Editing a nanobody against a single-stranded DNA-binding protein

The target is a single-stranded DNA-binding protein from Eubacteriales: MNTVNLIGRLTKDPDISFININGESKKIAKYVLAVDRMGSKEADFILCSVIDKGAEWIENNIKKASRIGIVGSIHTSTYEKNGVSVIKTEIKVKEQYFA

The starting binder is a nanobody, numbered sequentially along its chain: QVQLQESGGGLVQPGGSLRLSCAASGSFSDNDLVGWYRQVPGKERELVATITGGDVTRFADSARGRFTISRGNAKNTVYLQMNNLKPEDTAVYYCWSVDLFEGGYPTWGQGTQVTVSS

In silico complex, binder last:
Amino acid sequence: MNTVNLIGRLTKDPDISFININGESKKIAKYVLAVDRMGSKEADFILCSVIDKGAEWIENNIKKASRIGIVGSIHTSTYEKNGVSVIKTEIKVKEQYFA
Amino acid sequence: QVQLQESGGGLVQPGGSLRLSCAASGSFSDNDLVGWYRQVPGKERELVATITGGDVTRFADSARGRFTISRGNAKNTVYLQMNNLKPEDTAVYYCWSVDLFEGGYPTWGQGTQVTVSS
Repeated sequence: MNTVNLIGRLTKDPDISFININGESKKIAKYVLAVDRMGSKEADFILCSVIDKGAEWIENNIKKASRIGIVGSIHTSTYEKNGVSVIKTEIKVKEQYFA
Repeated sequence: QVQLQESGGGLVQPGGSLRLSCAASGSFSDNDLVGWYRQVPGKERELVATITGGDVTRFADSARGRFTISRGNAKNTVYLQMNNLKPEDTAVYYCWSVDLFEGGYPTWGQGTQVTVSS
């Protein structure tokens, strides 16, 4: 099971772009949620992405500091940055709600 | 890779003000989280303030109401304005940044000393 539920606020306006999946151009929205830690003024900053109808919803309704809830799954990938392997963690979003 | 240089530290009397500057070797991205930590010798670094690419700010309780954080016009500088300084604000202040989209390690500056005493 790989399920994540978060409520947070966007750190800036979402990035809207297009990606190619199986020969089709699909809209993708990328954003970072600032998720408050209990008992602290610190936040966790969580990279999220969503495609198609979810991306359109983000583009049309959501801007910096918007508070939203999401349901999704954790996805990791590895890449090199300045000669060092880095693990990038992001949430592939399935559901989004105003919060 | 971004390099960070702090400036603006010094000696100030209680109740005084200082403005710290953090200059990036290039420019800060809209995807960067930029902030300030401080460290008293023998203690762990503690968060003071952060600013997002969308200018959303957060402050530690000790800084709230007395400090502000802002970006410069050229997108390569972040400022920490510290007002009504107290002796307990004495520390080395470090600028840091991290790319929130790509992740990886934060970049730290070398630090600037702030001393608040009569």

All structures and effects on binding described here are computed rather than measured.

Trial 1. Gly53→Asp in CDR2 and Gly103→Asp in CDR3 are made on the reference, meaning the best design so far, initially the starting nanobody. Gly53 grazes target Thr11 and Lys12, and Gly103 grazes target Tyr79 and Lys81. In terms of predicted binding, the pair makes the binder far inferior to the reference and is discarded. No reliable complex emerges, and neither edit can be blamed individually.

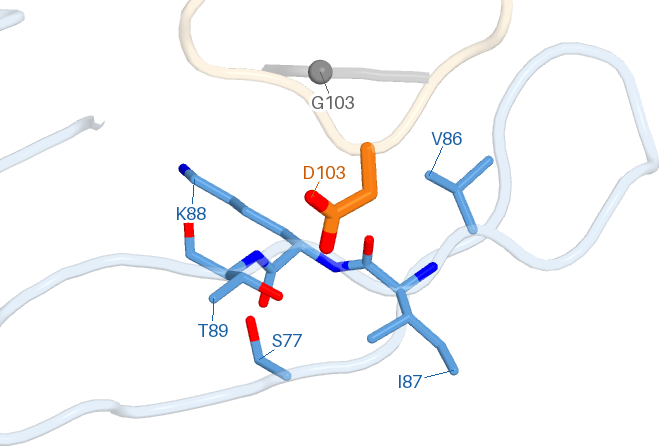
Gly103→Asp near target Val86, Ile87 and Lys88, with the old side chain gray, the new one orange and target residues blue. In every panel, a dashed line is a polar contact in that particular model; only those that persist from model to model count as bonds in the text.

Trial 2. Gly54→Ser changes a CDR2 residue whose backbone hydrogen-bonds to target Lys64 and to the backbone of target Thr11. Once serine is introduced, the predicted interaction weakens sharply. The binder can no longer be placed with confidence. Glycine may permit a backbone shape or a close approach that even a small side chain prevents.

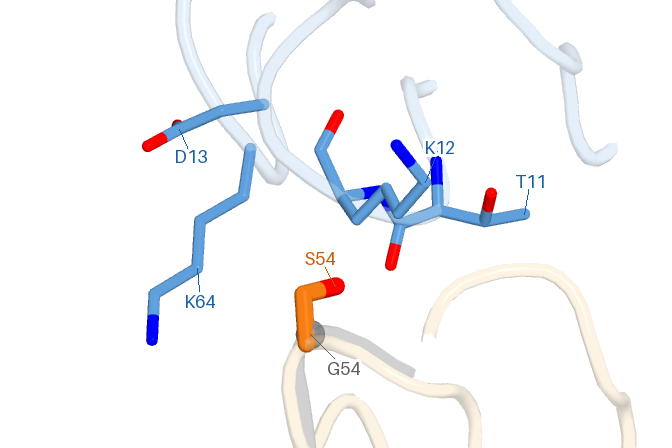
Gly54→Ser beside target Thr11, Lys12, Asp13 and Lys64.

Trial 3. Gly53→Thr alters the glycine bordering target Thr11 and Lys12, while Leu100→Val shortens a CDR3 side chain resting on target Val32 and Phe45. Carrying both, the binder forms a modelled interaction far weaker than that of the reference. Its new contacts are uncertain. Crowding in CDR2, reduced hydrophobic reach in CDR3, or both could be responsible.

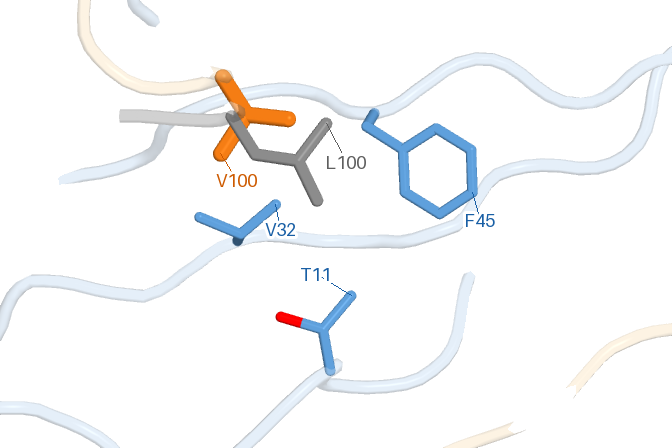
Leu100→Val with target Thr11, Val32 and Phe45.

Trial 4. Phe59→Asp puts an acid in place of a CDR2 aromatic residue that only brushes target Lys41. In computed binding, the edit leaves the binder much inferior to the reference. No dependable pose results. So marginal a contact does not explain the loss, though the ring may support the nanobody's own structure.

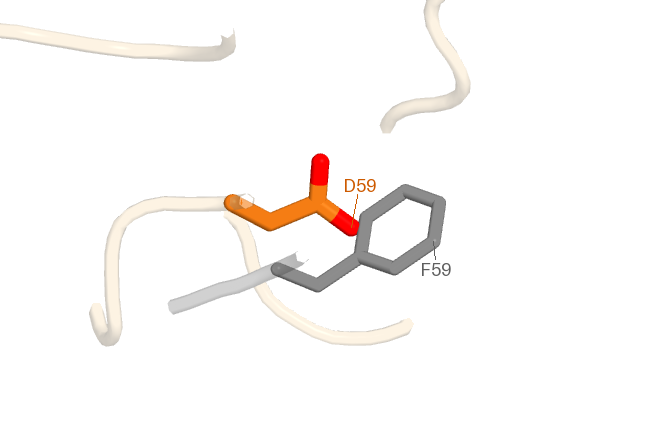
Phe59→Asp, with no target residue close enough to be drawn.

Trial 5. Gly54→Phe adds a large ring where the binder's backbone bonds to target Thr11 and Lys64. With the ring introduced, the predicted interaction weakens greatly. The model finds no convincing arrangement. Since small, polar serine fares similarly, losing glycine probably matters more than the chemistry of its replacement.

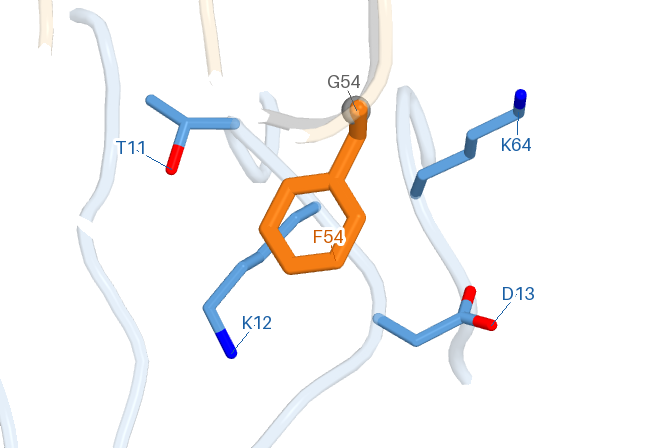
Gly54→Phe beside target Thr11, Lys12, Asp13 and Lys64.

Trial 6. Gly53→Asn adds an amide near target Thr11 and Lys12, and Tyr105→Phe removes the hydroxyl from a CDR3 residue skimming target Val84, Ser85 and Val86. Carrying these edits, the binder is expected to interact far more weakly than the reference. Its placement is unresolved. Position 53 is again a suspect, but the accompanying edit prevents a verdict.

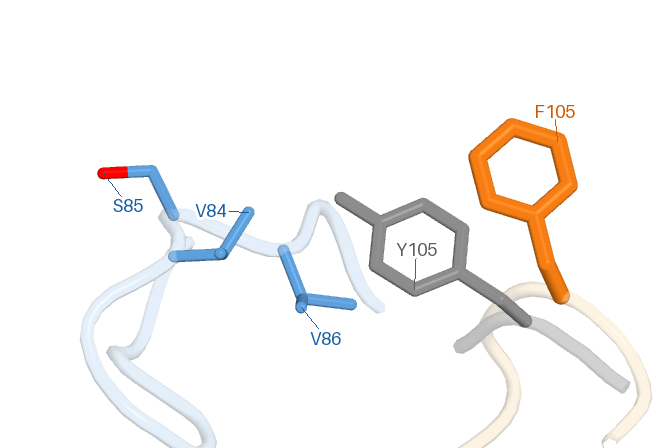
Tyr105→Phe near target Val84, Ser85 and Val86.

Trial 7. Leu100→Pro and Phe101→Leu change neighbors in CDR3. Leu100 lies against target Val32 and Phe45, and Phe101 against target Lys12, Asp15, Lys30, Val32 and Leu47. For binding the target, the pair is predicted to make the binder far inferior to the reference. New contacts cannot be assigned reliably. Proline may distort the loop, and leucine may cover less surface than the ring.

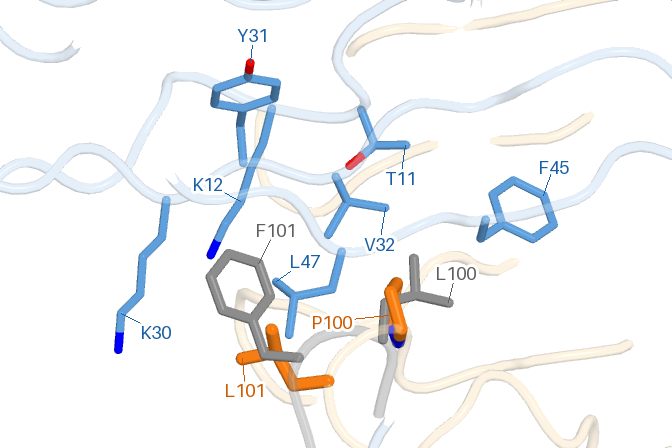
Leu100→Pro and Phe101→Leu among target Lys12, Lys30, Val32, Phe45 and Leu47.

Trial 8. Asn31→Arg and Leu33→Ile both fall in CDR1. Asn31 lightly touches target Lys12 and Asp15, while Leu33 sits against target Phe45. Once the two are introduced, the computed interaction weakens severely. The model offers no trustworthy complex, and this trial cannot separate the added charge from the altered branching.

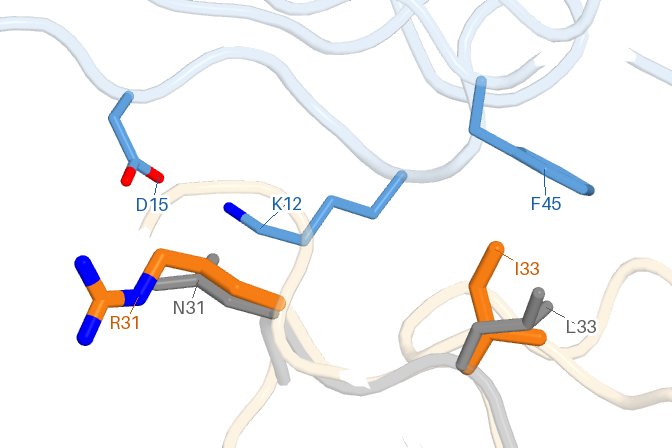
Asn31→Arg and Leu33→Ile with target Lys12, Asp15 and Phe45.

Trial 9. Thr52→Asp replaces a CDR2 residue that nestles against target Thr11 and hydrogen-bonds to its backbone. Carrying aspartate, the binder forms a predicted interaction much weaker than that of the reference. No clear binding mode remains. A plausible reason is that aspartate lacks threonine's hydroxyl donor and methyl group, and its charge is costly to bury.

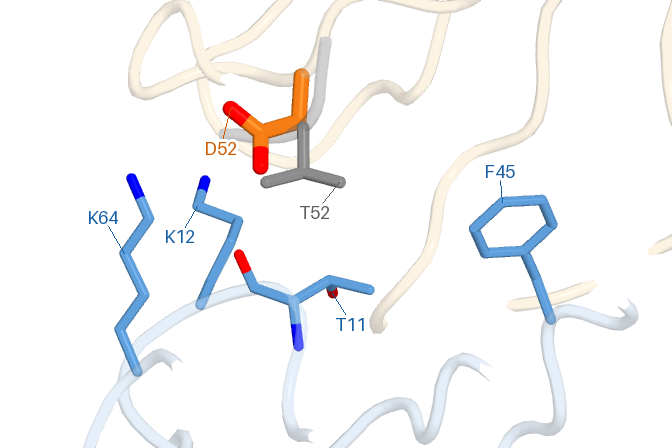
Thr52→Asp near target Thr11, Lys12, Phe45 and Lys64.

Trial 10. Phe101→Tyr adds a hydroxyl to the ring lying among target Lys12, Asp15, Lys30, Val32 and Leu47. In terms of predicted binding, the edit makes the binder superior to the reference, and it is carried forward. Tyr101 trades the contact with target Asp15 for one with Tyr31, keeps the others, and gains a backbone hydrogen bond with target Lys88. This partly polar site appears to suit a residue that preserves aromatic packing while adding a polar tip.

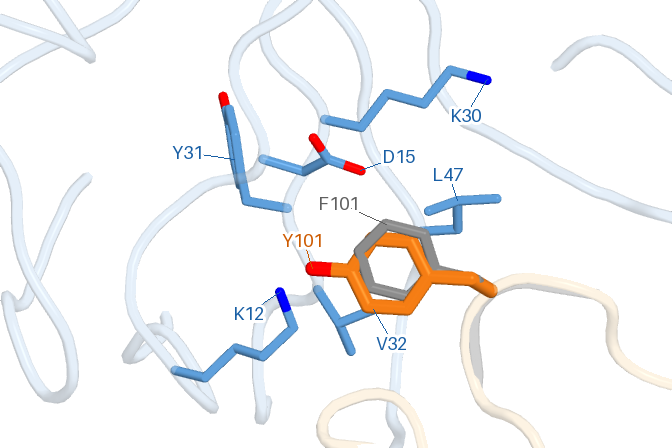
Phe101→Tyr among target Lys12, Asp15, Lys30, Tyr31, Val32 and Leu47.

Trial 11. Arg58→Phe replaces a CDR2 residue that forms a salt bridge with target Asp36 and leans on target Ala43. Once phenylalanine is introduced, the modelled interaction weakens, so the reference keeps arginine. The ring meets target Arg9, Ala34, Ala43 and Phe45, but this broader packing apparently does not repay the lost salt bridge.

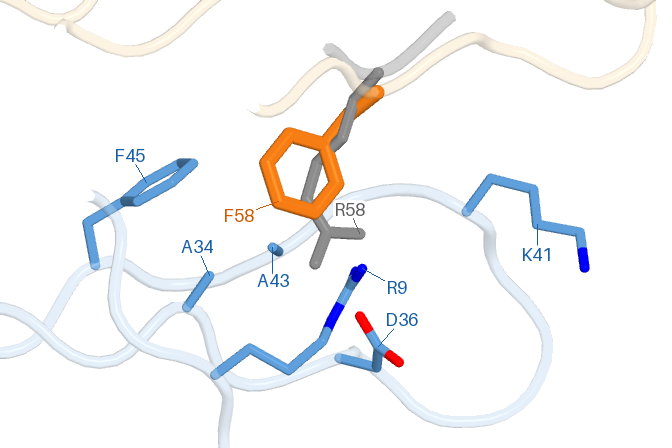
Arg58→Phe with target Arg9, Ala34, Asp36, Ala43 and Phe45.

Trial 12. Leu100→Thr puts a shorter, polar side chain where leucine covers target Val32 and Phe45. Carrying threonine, the binder forms a computed interaction far weaker than that of the reference. Its position on the target is uncertain. The patch probably needs leucine's length and hydrophobicity, which would also fit the earlier pairs containing valine and proline.

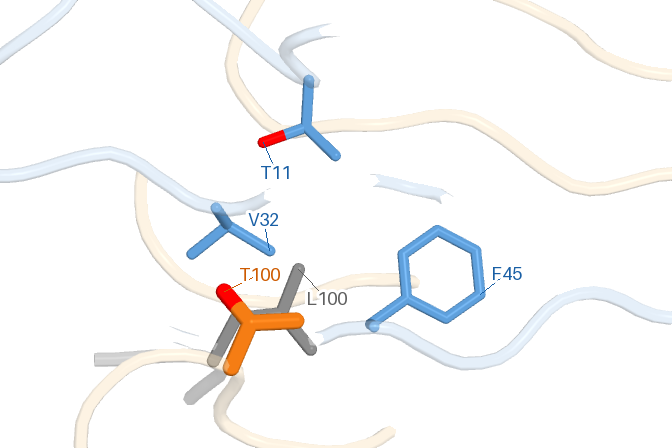
Leu100→Thr with target Thr11, Val32 and Phe45.

Trial 13. Gly54→Gln attaches a flexible, polar side chain at the backbone contact with target Thr11 and Lys64. In predicted binding, this makes the binder far inferior to the reference. Again no credible pose appears. Three quite different replacements now agree, suggesting that this position needs glycine itself.

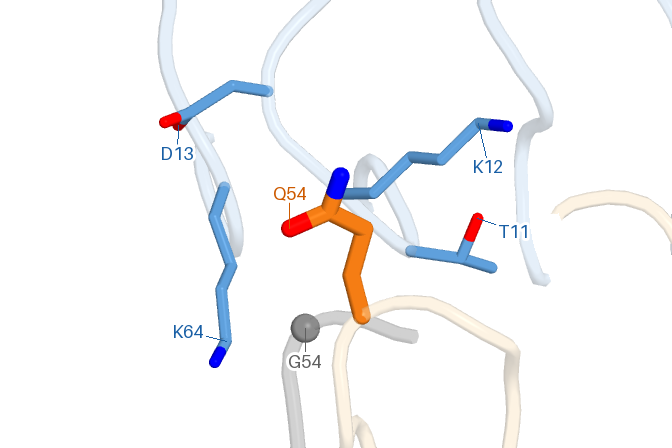
Gly54→Gln beside target Thr11, Lys12, Asp13 and Lys64.

Trial 14. Val56→Leu and Arg58→Phe are combined in CDR2. Val56 scarcely reaches target Leu10, Thr11 and Ala65, while Arg58 pairs with target Asp36 and touches target Ala43. Once both are introduced, the predicted interaction strengthens, and they join Tyr101 in the reference. Leu56 settles against target Arg9 and Ala65, and Phe58 against target Ala34, Ala43 and Phe45. Binder Arg64 replaces binder Asp61 in packing against target Lys41, and Gly54 loses its bond to target Lys64. Because Arg58→Phe alone is unfavorable, leucine's longer reach likely tips the balance, although whether it would help without Phe58 is untested.

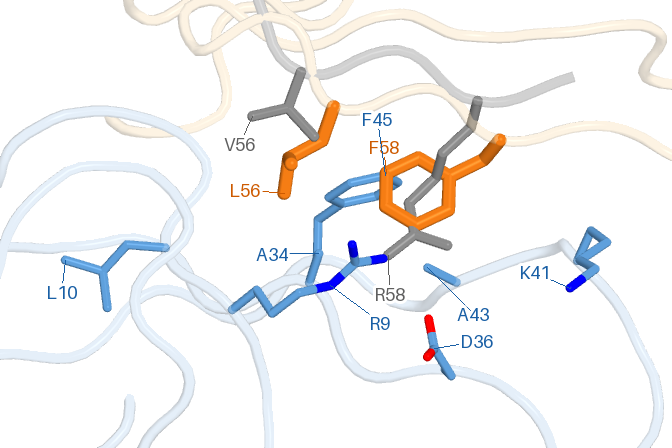
Val56→Leu and Arg58→Phe with target Arg9, Leu10, Ala34, Asp36, Ala43 and Phe45.

Trial 15. Gly53→Arg and Gly54→Pro replace adjacent glycines, the first skirting target Thr11 and Lys12 and the second bonded to the backbone of target Thr11. Carrying both, the binder is predicted to interact far more weakly than the reference. The complex is poorly defined. Proline restricts the backbone and has no amide hydrogen to donate, which could suffice, but arginine may contribute too.

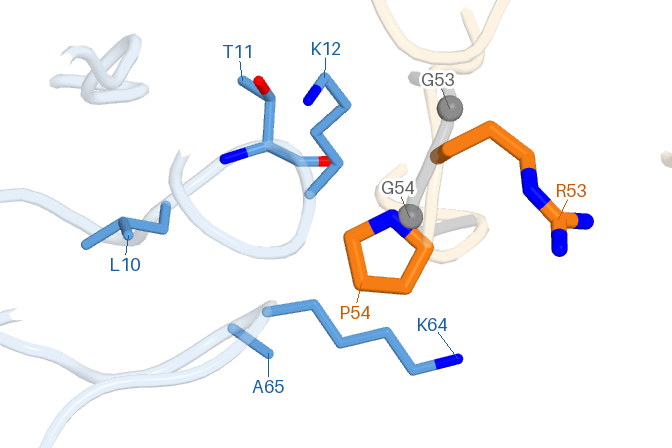
Gly53→Arg and Gly54→Pro near target Leu10, Thr11, Lys12, Lys64 and Ala65.

Trial 16. Asn31→Arg, now alone, changes the CDR1 residue at the fringe of target Lys12 and Asp15. In terms of computed binding, the edit makes the binder superior to the reference, and it is retained. Arg31 itself only grazes target Lys12, but binder Asp30 gains a salt bridge to that lysine, and a backbone hydrogen bond with target Tyr79 passes from binder Glu102 to Gly103. The benefit therefore seems indirect. It also points to Leu33→Ile as the likelier cause of the loss in trial 8, though the reference has changed since.

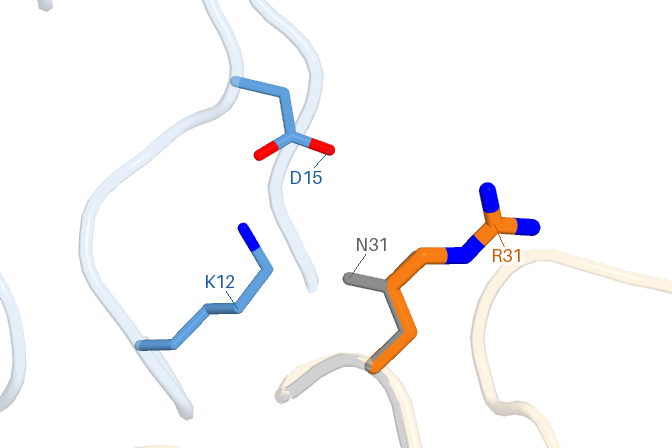
Asn31→Arg near target Lys12 and Asp15.

Trial 17. Asp30→Gln neutralizes the CDR1 residue that both lies against target Lys12 and forms a salt bridge with it. Once glutamine is introduced, the predicted interaction weakens, and the edit is dropped. Gln30 still touches the lysine but cannot pair with its charge, which probably accounts for the difference.

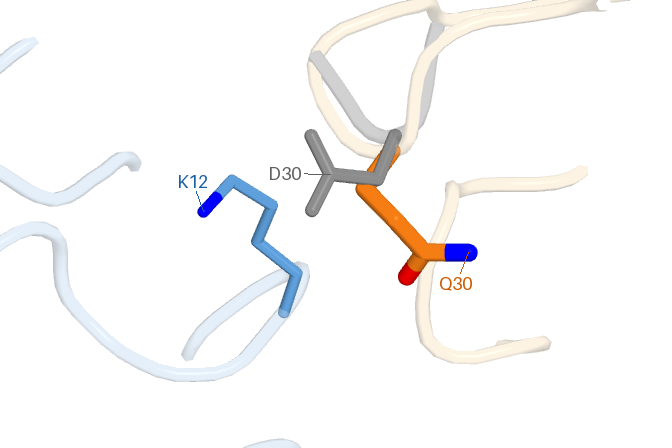
Asp30→Gln beside target Lys12.

The best design overall carries Asn31→Arg, Val56→Leu, Arg58→Phe and Phe101→Tyr. Its interface is modelled with confidence, and it is predicted to bind far better than the starting nanobody.

Its sequence is: QVQLQESGGGLVQPGGSLRLSCAASGSFSDRDLVGWYRQVPGKERELVATITGGDLTFFADSARGRFTISRGNAKNTVYLQMNNLKPEDTAVYYCWSVDLYEGGYPTWGQGTQVTVSS

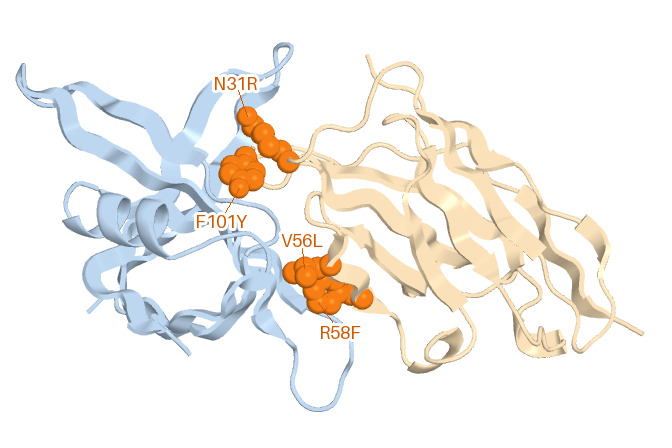
The whole final complex, with the target pale blue, the binder pale orange and side chains that differ from the start as orange spheres.

Against this target, the predictions favor hydrophobic cover for the strand surface around its Val32 and Phe45, supplied by binder Leu33, Phe58 and Leu100. They favor tyrosine at binder position 101, among target Lys12, Lys30, Tyr31, Val32 and Leu47. Phe58 is favored in partnership with Leu56, which reaches target Arg9 and Ala65; with valine at 56, the salt-bridging Arg58 is preferred. Among the polar contacts, they favor Thr52 and Gly54 for hydrogen bonds to the backbone of target Thr11, and a negative charge at position 30 facing target Lys12, apparently helped by Arg31.

The predictions argue against any side chain at binder position 54, a shorter or polar residue at 100, aspartate at 52 or 59, and loss of the charge at 30. Replacing Gly53 or Leu33 also calls for caution, although those changes appear only alongside other edits.